Target, the [ribosomal protein bS18]-alanine N-acetyltransferase from Shewanella: MAHIASLAHSHPMSLSTIETCFGSLYTSIGVYLEGELQGFAILHQIFEDATLMDICIAPKSQGRGLGHLLLLHVIATACEGGAETLFLEVRESGVAAKALYIRDGFKETGRRKGYYKTEDGSEDAILMELHLSR

Starting nanobody (VHH): QLQLVESGGGLVQAGGSLRLSCTASGFTVYEGWFRQGPGKEREFVASIYVSSGNTYYADSVKGRFTISRDNAKNTLYLQMNSLKSEDTAVYYCAAARRGSSYSSDLELYWGKGTRVTVSS

Predicted structure:
């Protein structure tokens, strides 16, 4: 799980952070094909507020189709848990991910300058929200 | 194990229509269609999230293709209208169900594919 996160992001969540995210307020969601992990997401929820903490698809996987599946399931899981808003942050350079989020109704609400550290310095985070009808 | 049984492929003239079907042997949370054209990678076409009925389409098929479900028959459909030569591909049914060990997990399944050939 952590290794797939590392391959999908330049600054992935650490293994200890992922283990902490498996607490009572966190839900991990994996997508499997023939027993092999294809991607995963981590959802945090307190009352009406949910946050997509991480979403990753293995480089060998089918790409945007699996990412969309996983995102739709995250949204449904948040709704089932009573969330009214789903928050996320995405790398400025994550053009494909941003397009997917916009297509599913997320709206850009802000920016954190230099939030992600990279080999060459840093990269901004784009803050996005989805308002849930249920 | 979830089984997916596809049908409806064939040869059709440009501008024509076809309807693909896929019957799942069990409960699913997500169903969709993907396609693989000659010399291309498999690409997303359309999907439906079963509980909400929400549908999604690739830009290349919006307005021409319609995904739908008959919940009583547990059958997924893809209505393909105004077909173009670029739509020639093997079309694959896909489905995800909740995992047996962890209900938040998804197990992904593919059909064997059905060929659609659009002649000019």
């Amino acid at each position: 799980m952590a290794h797939i996160a590392s391959l999908a992001h330049s600054h992935p969540m650490s293994l200890s952070t992922i283990e902490t995210c498996f607490g009572s307020l966190y839900t991990s969601i994996g997508v499997y094909l023939e027993g092999e992990l294809q991607g995963f997401a981590i959802l945090h929820q307190i009352f009406e507020d949910a946050t997509l903490m991480d979403i990753c698809i293995a480089p060998k996987s089918q790409g945007r189709g699996l990412g969309h599946l996983l995102l739709l399931h995250v949204i449904a899981t948040a709704c089932e848990g009573g969330a009214e808003t789903l928050f996320l942050e995405v790398r400025e350079s994550g053009v494909a991910a941003k397009a997917l989020y916009i297509r599913d109704g997320f709206k850009e609400t802000g920016r954190r300058k230099g939030y992600y550290k990279t080999e060459d310095g840093s990269e901004d985070a784009i803050l996005m929200e989805l308002h849930l009808s249920r | 194990q979830l089984q997916l049984v596809e049908s409806g492929g064939g040869l059709v003239q440009a501008g024509g229509s076809l309807r693909l079907s896929c019957t799942a042997s069990g409960f699913t949370v997500y169903e969709g269609w993907f396609r693989q054209g000659p010399g291309k990678e498999r690409e997303f076409v359309a999907s439906i999230y079963v509980s909400s009925g929400n549908t999604y389409y690739a830009d290349s098929v919006k307005g021409r293709f319609t995904i739908s479900r008959d919940n009583a028959k547990n059958t997924l459909y893809l209505q393909m209208n105004s077909l173009k030569s670029e739509d020639t591909a093997v079309y694959y049914c896909a489905a995800a169900r909740r995992g047996s060990s962890y209900s938040s997990d998804l197990e992904l399944y593919w059909g064997k594919g059905t060929r659609v050939t659009v002649s000019s």

The site pairs a target strand, around Gly30 to Tyr32, with a helix carrying Leu69, Leu72 and His73. The binder's CDR3 loop runs along the strand, while its CDR1 and CDR2 regions meet the helix. Residues are numbered sequentially along each chain, without an antibody scheme.

All structures and effects on binding here are computed, not measured. Each candidate edits the current lead, the best binder so far, beginning with the starting nanobody.

## Candidate 1: CDR2 and CDR3 together

What does p.Tyr49Arg + p.Ala96Trp + p.Asp105Phe + p.Leu106Ser do?

Prediction: A large loss of binding is expected. In the current lead, Tyr49, Ala96 and Leu106 rest against the target helix, while Asp105 hydrogen-bonds to the strand. The edits change size or polarity at all these positions, but the candidate has no reliable pose, and none can be blamed individually.

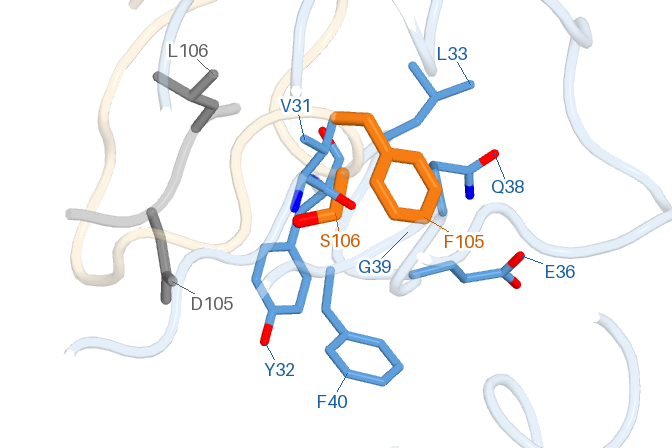
Edits p.Asp105Phe + p.Leu106Ser near target Val31, Tyr32 and Leu33, with old side chains gray, new ones orange and target residues blue. These views use one predicted model apiece and draw its polar contacts as dashes; only those that persist from model to model count as bonds in the text.

## Candidate 2: Asparagine at 49

How does p.Tyr49Asn fare?

Prediction: It is expected to be a much weaker binder. Binder Tyr49 lies against target Leu72, His73 and Ala76 and hydrogen-bonds to His73. Asparagine can form hydrogen bonds too, but probably lacks the reach and surface to replace the ring. Its own placement is uncertain.

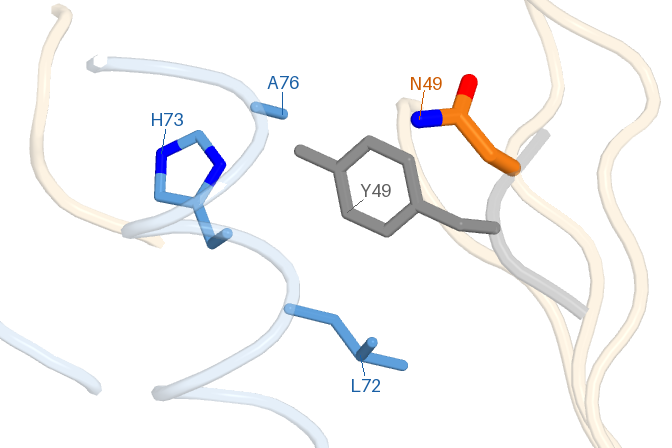
Edit p.Tyr49Asn beside target Leu72, His73 and Ala76.

## Candidate 3: Phenylalanine at 49

What happens with p.Tyr49Phe, which removes only a hydroxyl?

Prediction: The predicted loss is large. Phenylalanine keeps the ring but cannot make the hydrogen bond to target His73. That suggests the hydroxyl matters, although no trustworthy pose is available to check this.

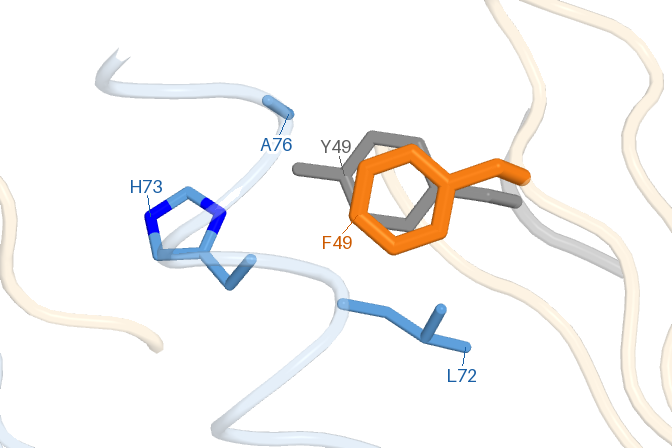
Edit p.Tyr49Phe with target Leu72, His73 and Ala76.

## Candidate 4: Phenylalanine at 106

How does p.Leu106Phe affect binding?

Prediction: A much weaker binder is expected. Binder Leu106 pairs its backbone with target Gly30 and Tyr32, and sets its side chain among Val31, Leu69 and His73, between strand and helix. A rigid ring may fit poorly there, though the new contacts are unresolved.

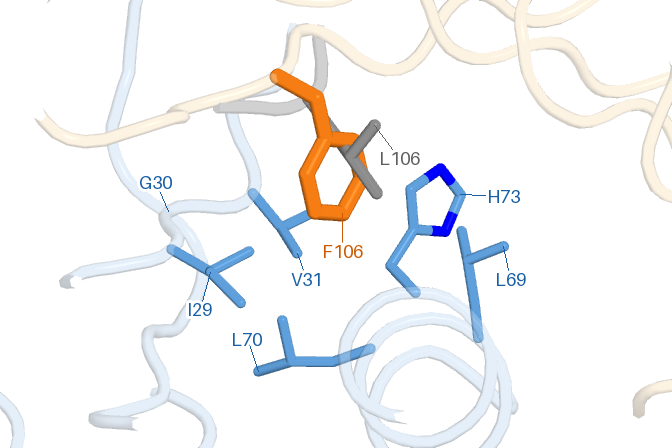
Edit p.Leu106Phe among target Val31, Leu69 and His73.

## Candidate 5: Along CDR3

What follows from p.Arg98His + p.Asp105Tyr + p.Glu107Leu + p.Leu108Phe?

Prediction: A large predicted loss, with no dependable pose. In the current lead, Arg98 forms a salt bridge with target Glu80, Asp105 bonds to target Gly30, Glu107 grazes target Tyr32 and Leu108 touches target Leu66. Lost polar contacts or added bulk could be responsible.

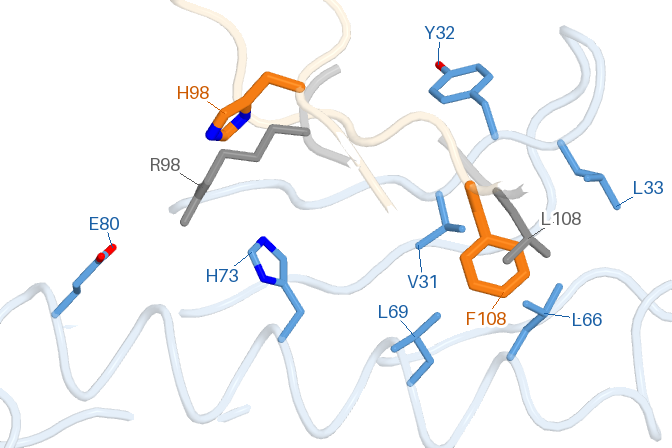
Edits p.Arg98His + p.Leu108Phe with target Tyr32, Leu66 and Glu80.

## Candidate 6: Isoleucine at 106

What about exchanging isomers, with p.Leu106Ile?

Prediction: This candidate is expected to bind far more weakly. It cannot be placed with confidence, so any explanation is tentative. Isoleucine branches closer to the backbone, and the space beside target Val31, Leu69 and His73 may select for shape as well as hydrophobicity.

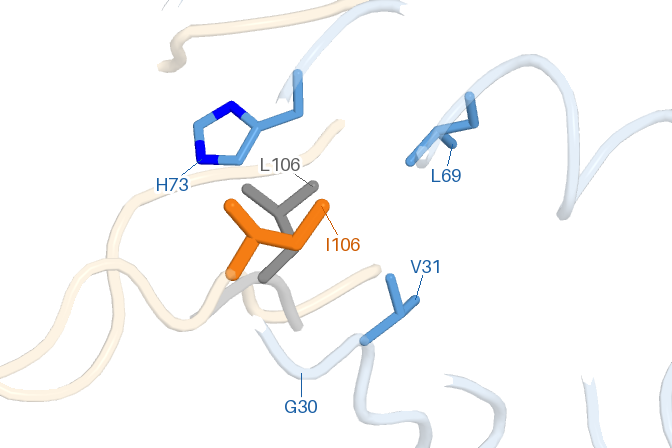
Edit p.Leu106Ile beside target Gly30, Val31, Leu69 and His73.

## Candidate 7: Tryptophan at 30

What does p.Tyr30Trp do in CDR1?

Prediction: It is expected to be a stronger binder and becomes the current lead. Tyrosine touches target Leu69 and Leu72, whereas tryptophan keeps only Leu69, and binder Tyr56 also leaves Leu72. The broader ring may cover Leu69 better, but the contacts alone do not explain the gain.

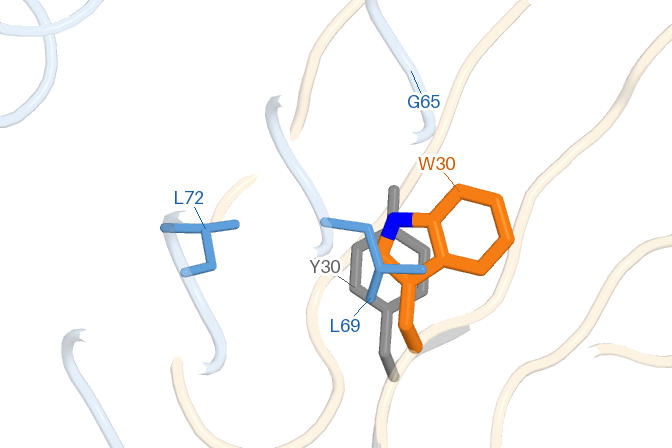
Edit p.Tyr30Trp near target Gly65, Leu69 and Leu72.

## Candidate 8: Isoleucine at 30

How does p.Trp30Ile compare?

Prediction: A large loss is predicted. Isoleucine's position is uncertain, but it is smaller than either tryptophan or tyrosine. Target Leu69 may be better served by a broad aromatic face than by a short, branched side chain.

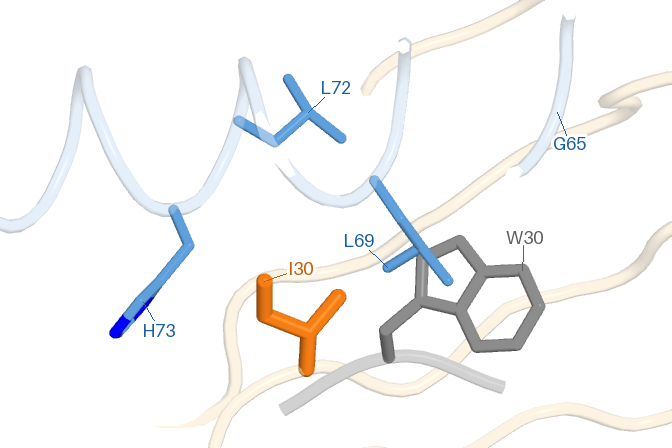
Edit p.Trp30Ile near target Leu69, Leu72 and His73.

## Candidate 9: Glutamine at 104

What is the effect of p.Ser104Gln?

Prediction: A predicted gain, and the edit is carried forward. The binder's backbone hydrogen bond to target His73 remains. Glutamine adds side-chain hydrogen bonds to target His73 and Thr77 and packs against Thr27, Ile29 and Thr77. Its length probably brings a polar group to partners that serine cannot reach.

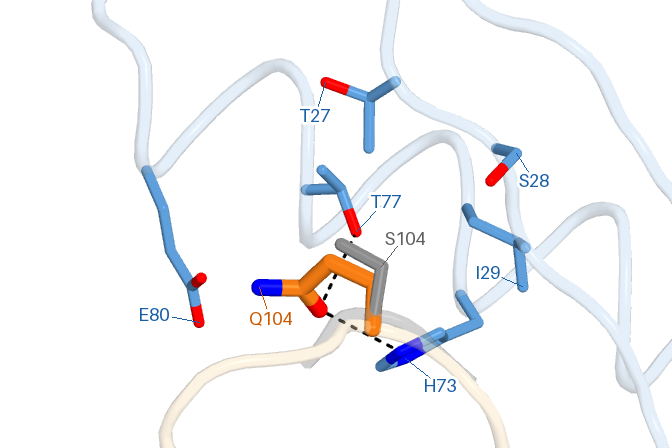
Edit p.Ser104Gln with target Thr27, Ile29, His73 and Thr77.

## Candidate 10: Glycine at 108

Where does p.Leu108Gly take the design?

Prediction: It is expected to be a far weaker binder. Binder Leu108 contacts target Leu66 and pairs its backbone with target Tyr32. Glycine holds no lasting contact, and the nanobody sits differently. Removing the side chain may both cost packing and loosen the backbone needed for pairing.

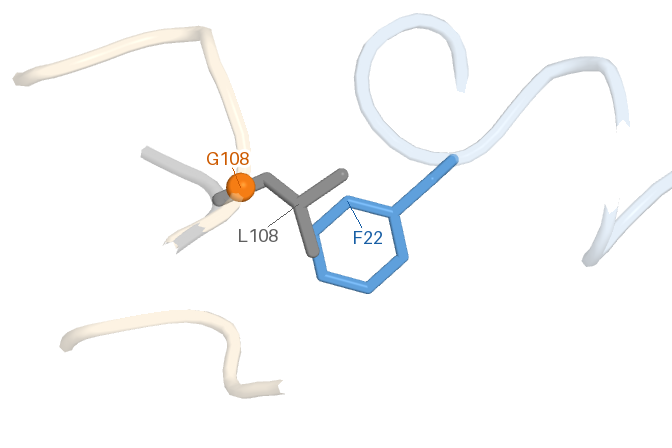
Edit p.Leu108Gly with target Phe22.

## Candidate 11: Positions 54, 99, 103 and 105

How does p.Asn54Ser + p.Gly99Leu + p.Ser103Thr + p.Asp105Ser fare?

Prediction: Stronger binding is expected, so all four edits join the current lead. Binder Leu99 now packs against target Tyr32, while Ser105 gives up that contact but keeps the hydrogen bond to the target's Gly30 backbone. Binder Ser54 only brushes target Leu72, Thr103 makes no stable contact, and Ala96 leaves target Leu69. Leucine against an aromatic ring is a plausible benefit, but no variant isolates it.

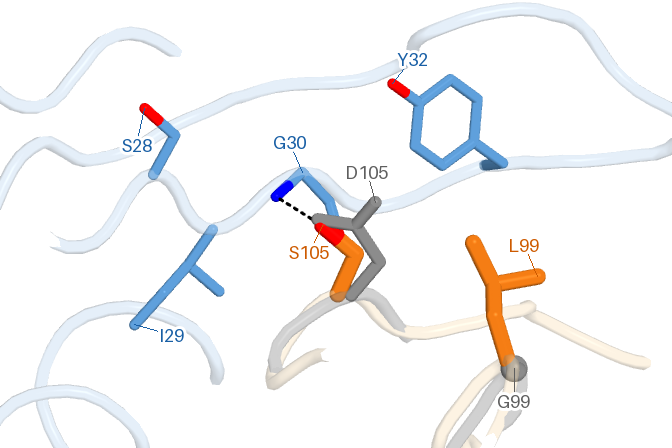
Edits p.Gly99Leu + p.Asp105Ser beside target Gly30 and Tyr32.

## Candidate 12: Methionine at 105

What changes with p.Ser105Met?

Prediction: The result is a large predicted loss. Methionine spreads over target Ser28, Ile29, Gly30 and Tyr32 but drops the hydrogen bond to Gly30, and binder Leu108 loses target Leu66. Extra packing apparently cannot replace the bond that both serine and aspartate provide.

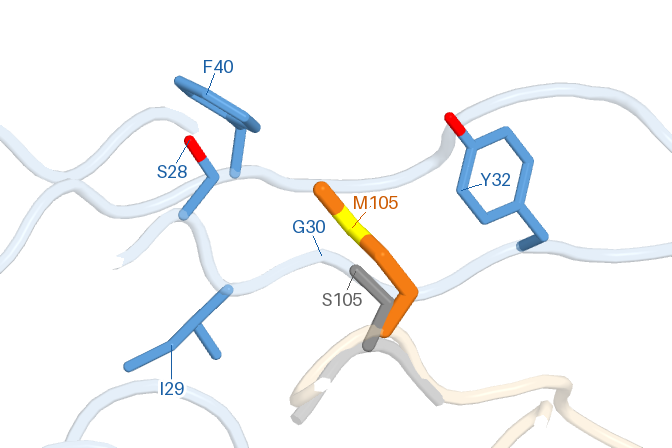
Edit p.Ser105Met along target Ser28, Ile29, Gly30 and Tyr32.

## Candidate 13: Phenylalanines and acids

What does p.Tyr49Phe + p.Tyr56Phe + p.Leu106Glu + p.Leu108Asp bring?

Prediction: Much weaker binding is expected, and no convincing pose emerges. Acids replace leucines that face target Val31, Leu66 and Leu69, where burying charge is probably costly. Binder Tyr49 also loses its hydroxyl, as does Tyr56 beside target His68 and Arg103, so the causes remain mixed.

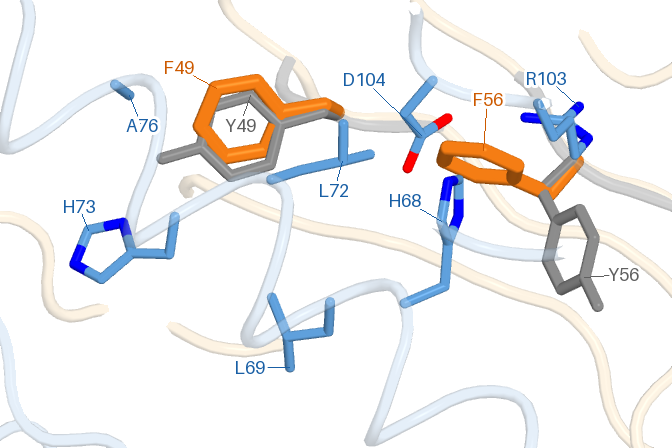
Edits p.Tyr49Phe + p.Tyr56Phe near target His68, His73 and Arg103.

## Candidate 14: Position 49 in a new background

How does p.Tyr49Phe alone behave in the current lead?

Prediction: Again, a large loss is predicted. The ring still meets target Leu72, His73 and Ala76, but the His73 hydrogen bond is gone. Binder Tyr56 also trades target Arg103 for Leu72, and binder Leu106 loses target Leu69. The hydroxyl may therefore help align the wider interface.

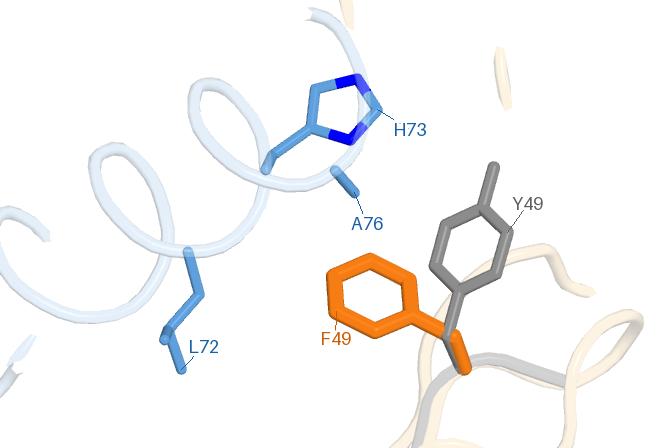
Edit p.Tyr49Phe beside target Leu72, His73 and Ala76.

## Candidate 15: Positions 51 and 103 to 105

What comes of p.Ser51Gly + p.Thr103Ser + p.Gln104Tyr + p.Ser105Asp?

Prediction: It is expected to be a weaker binder. Binder Tyr104 keeps the backbone bond to target His73 but lacks glutamine's side-chain bonds to His73 and Thr77 and its Ile29 contact. Binder Asp105 still bonds to target Gly30, and positions 51 and 103 make no steady contact. This points toward position 104 without isolating it.

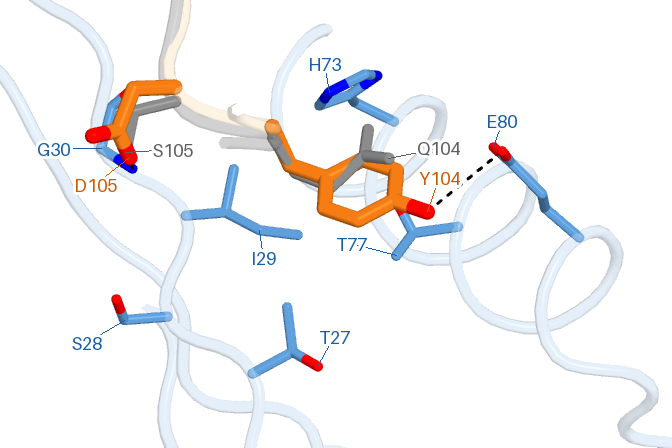
Edits p.Gln104Tyr + p.Ser105Asp with target Thr27, Gly30, His73 and Thr77.

## Candidate 16: Tyrosines and leucines

What is the outcome of p.Tyr49Asp + p.Tyr56Arg + p.Leu106Phe + p.Leu108Ile?

Prediction: A predicted loss, with a shifted pose. Binder Asp49 only skims target Ala76, and binder Gln104 loses a hydrogen bond to target His73. However, binder Phe106 and Ile108 preserve the strand pairing, and Arg56 bonds to the backbone of target Asp104. Such contacts may explain why the loss is smaller than with p.Leu106Phe alone, though the background also differs.

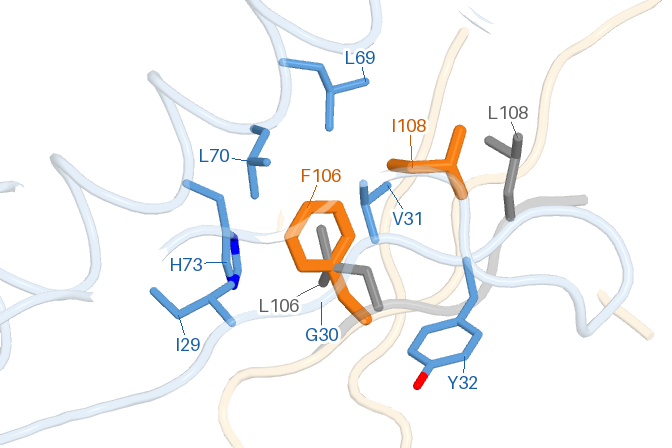
Edits p.Leu106Phe + p.Leu108Ile among target Val31, Tyr32, Leu69 and His73.

## Candidate 17: Nonpolar side chains

How does the binder respond to p.Tyr49Phe + p.Gln104Val + p.Ser105Phe + p.Leu106Ile?

Prediction: Binding is expected to be far weaker. The pose moves, and although binder Ile106 stays paired with the strand, it loses target Leu69. Hydrogen bonds from binder positions 49, 104 and 105 all disappear. The site seems to need those polar partners alongside hydrophobic packing.

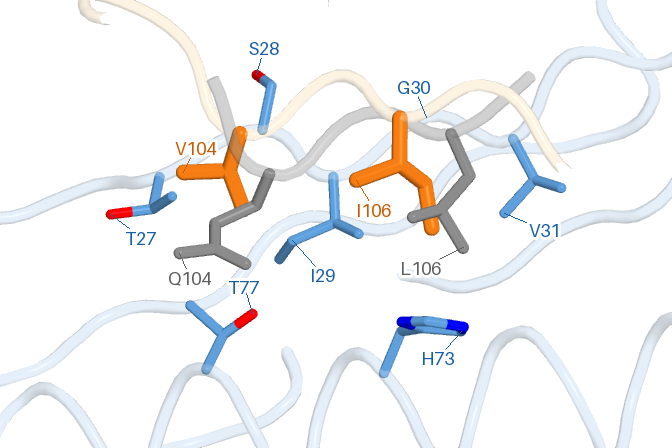
Edits p.Gln104Val + p.Leu106Ile with target Thr27, Ile29, Val31 and His73.

## Candidate 18: CDR1 and CDR3 together

What happens with p.Trp30Leu + p.Ser105Gln + p.Glu107Tyr + p.Leu108Met?

Prediction: A large loss is predicted. The edits replace the ring on target Leu69, the small partner of target Gly30 and the leucine against target Val31 and Leu66. Binder Glu107 has only glancing contacts beforehand. The new pose is unreliable, and the effects cannot be separated.

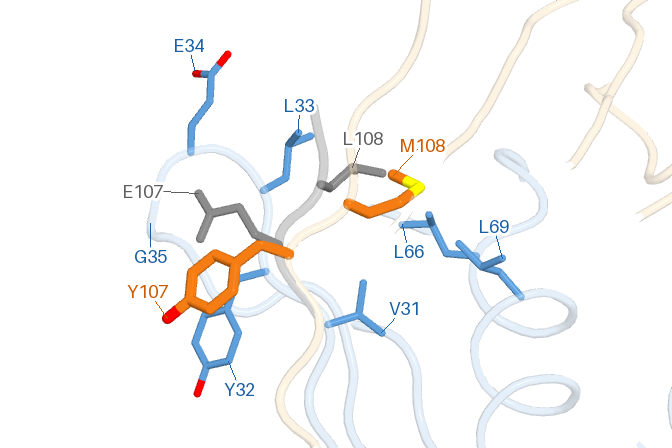
Edits p.Glu107Tyr + p.Leu108Met near target Val31, Tyr32, Leu33 and Leu66.

## What this target wants

The best design overall is candidate 11: QLQLVESGGGLVQAGGSLRLSCTASGFTVWEGWFRQGPGKEREFVASIYVSSGSTYYADSVKGRFTISRDNAKNTLYLQMNSLKSEDTAVYYCAAARRLSSYTQSLELYWGKGTRVTVSS

It carries p.Tyr30Trp + p.Asn54Ser + p.Gly99Leu + p.Ser103Thr + p.Ser104Gln + p.Asp105Ser. Its interface is confidently modelled, and it is expected to be a much stronger binder than the starting nanobody.

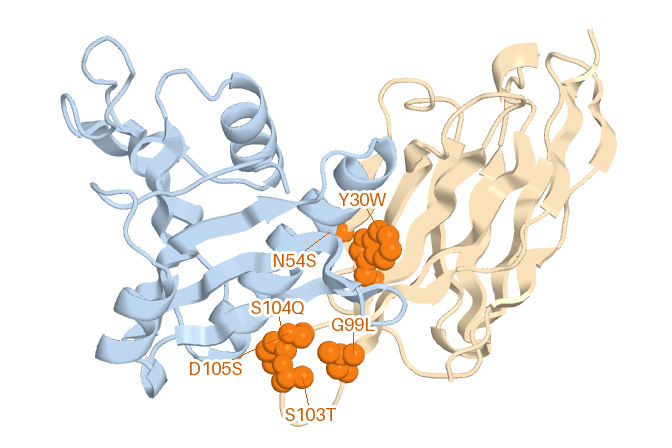
The whole final complex, with the target pale blue, the binder pale orange and side chains that differ from the start as orange spheres.

Along the strand, the predictions favor leucines at binder positions 106 and 108. Together they pair with the backbone of target Gly30 and Tyr32 while packing against Val31, Leu66 and Leu69. Binder position 105 suits a short polar side chain that bonds to target Gly30. Binder Leu99 covers target Tyr32, though its separate contribution is untested.

On the helix, the predictions favor binder Trp30 against target Leu69, Tyr49 with its hydroxyl on target His73, and Gln104 reaching target His73 and Thr77. Binder Phe44, Tyr56 and Trp110 supply the surrounding packing.

They argue against trading these hydrogen bonds for hydrophobic bulk, removing the aromatic ring at binder position 30, or replacing the leucines at 106 and 108 with charged, tiny or differently shaped residues. Even conservative edits such as p.Tyr49Phe and p.Leu106Ile bring large predicted losses.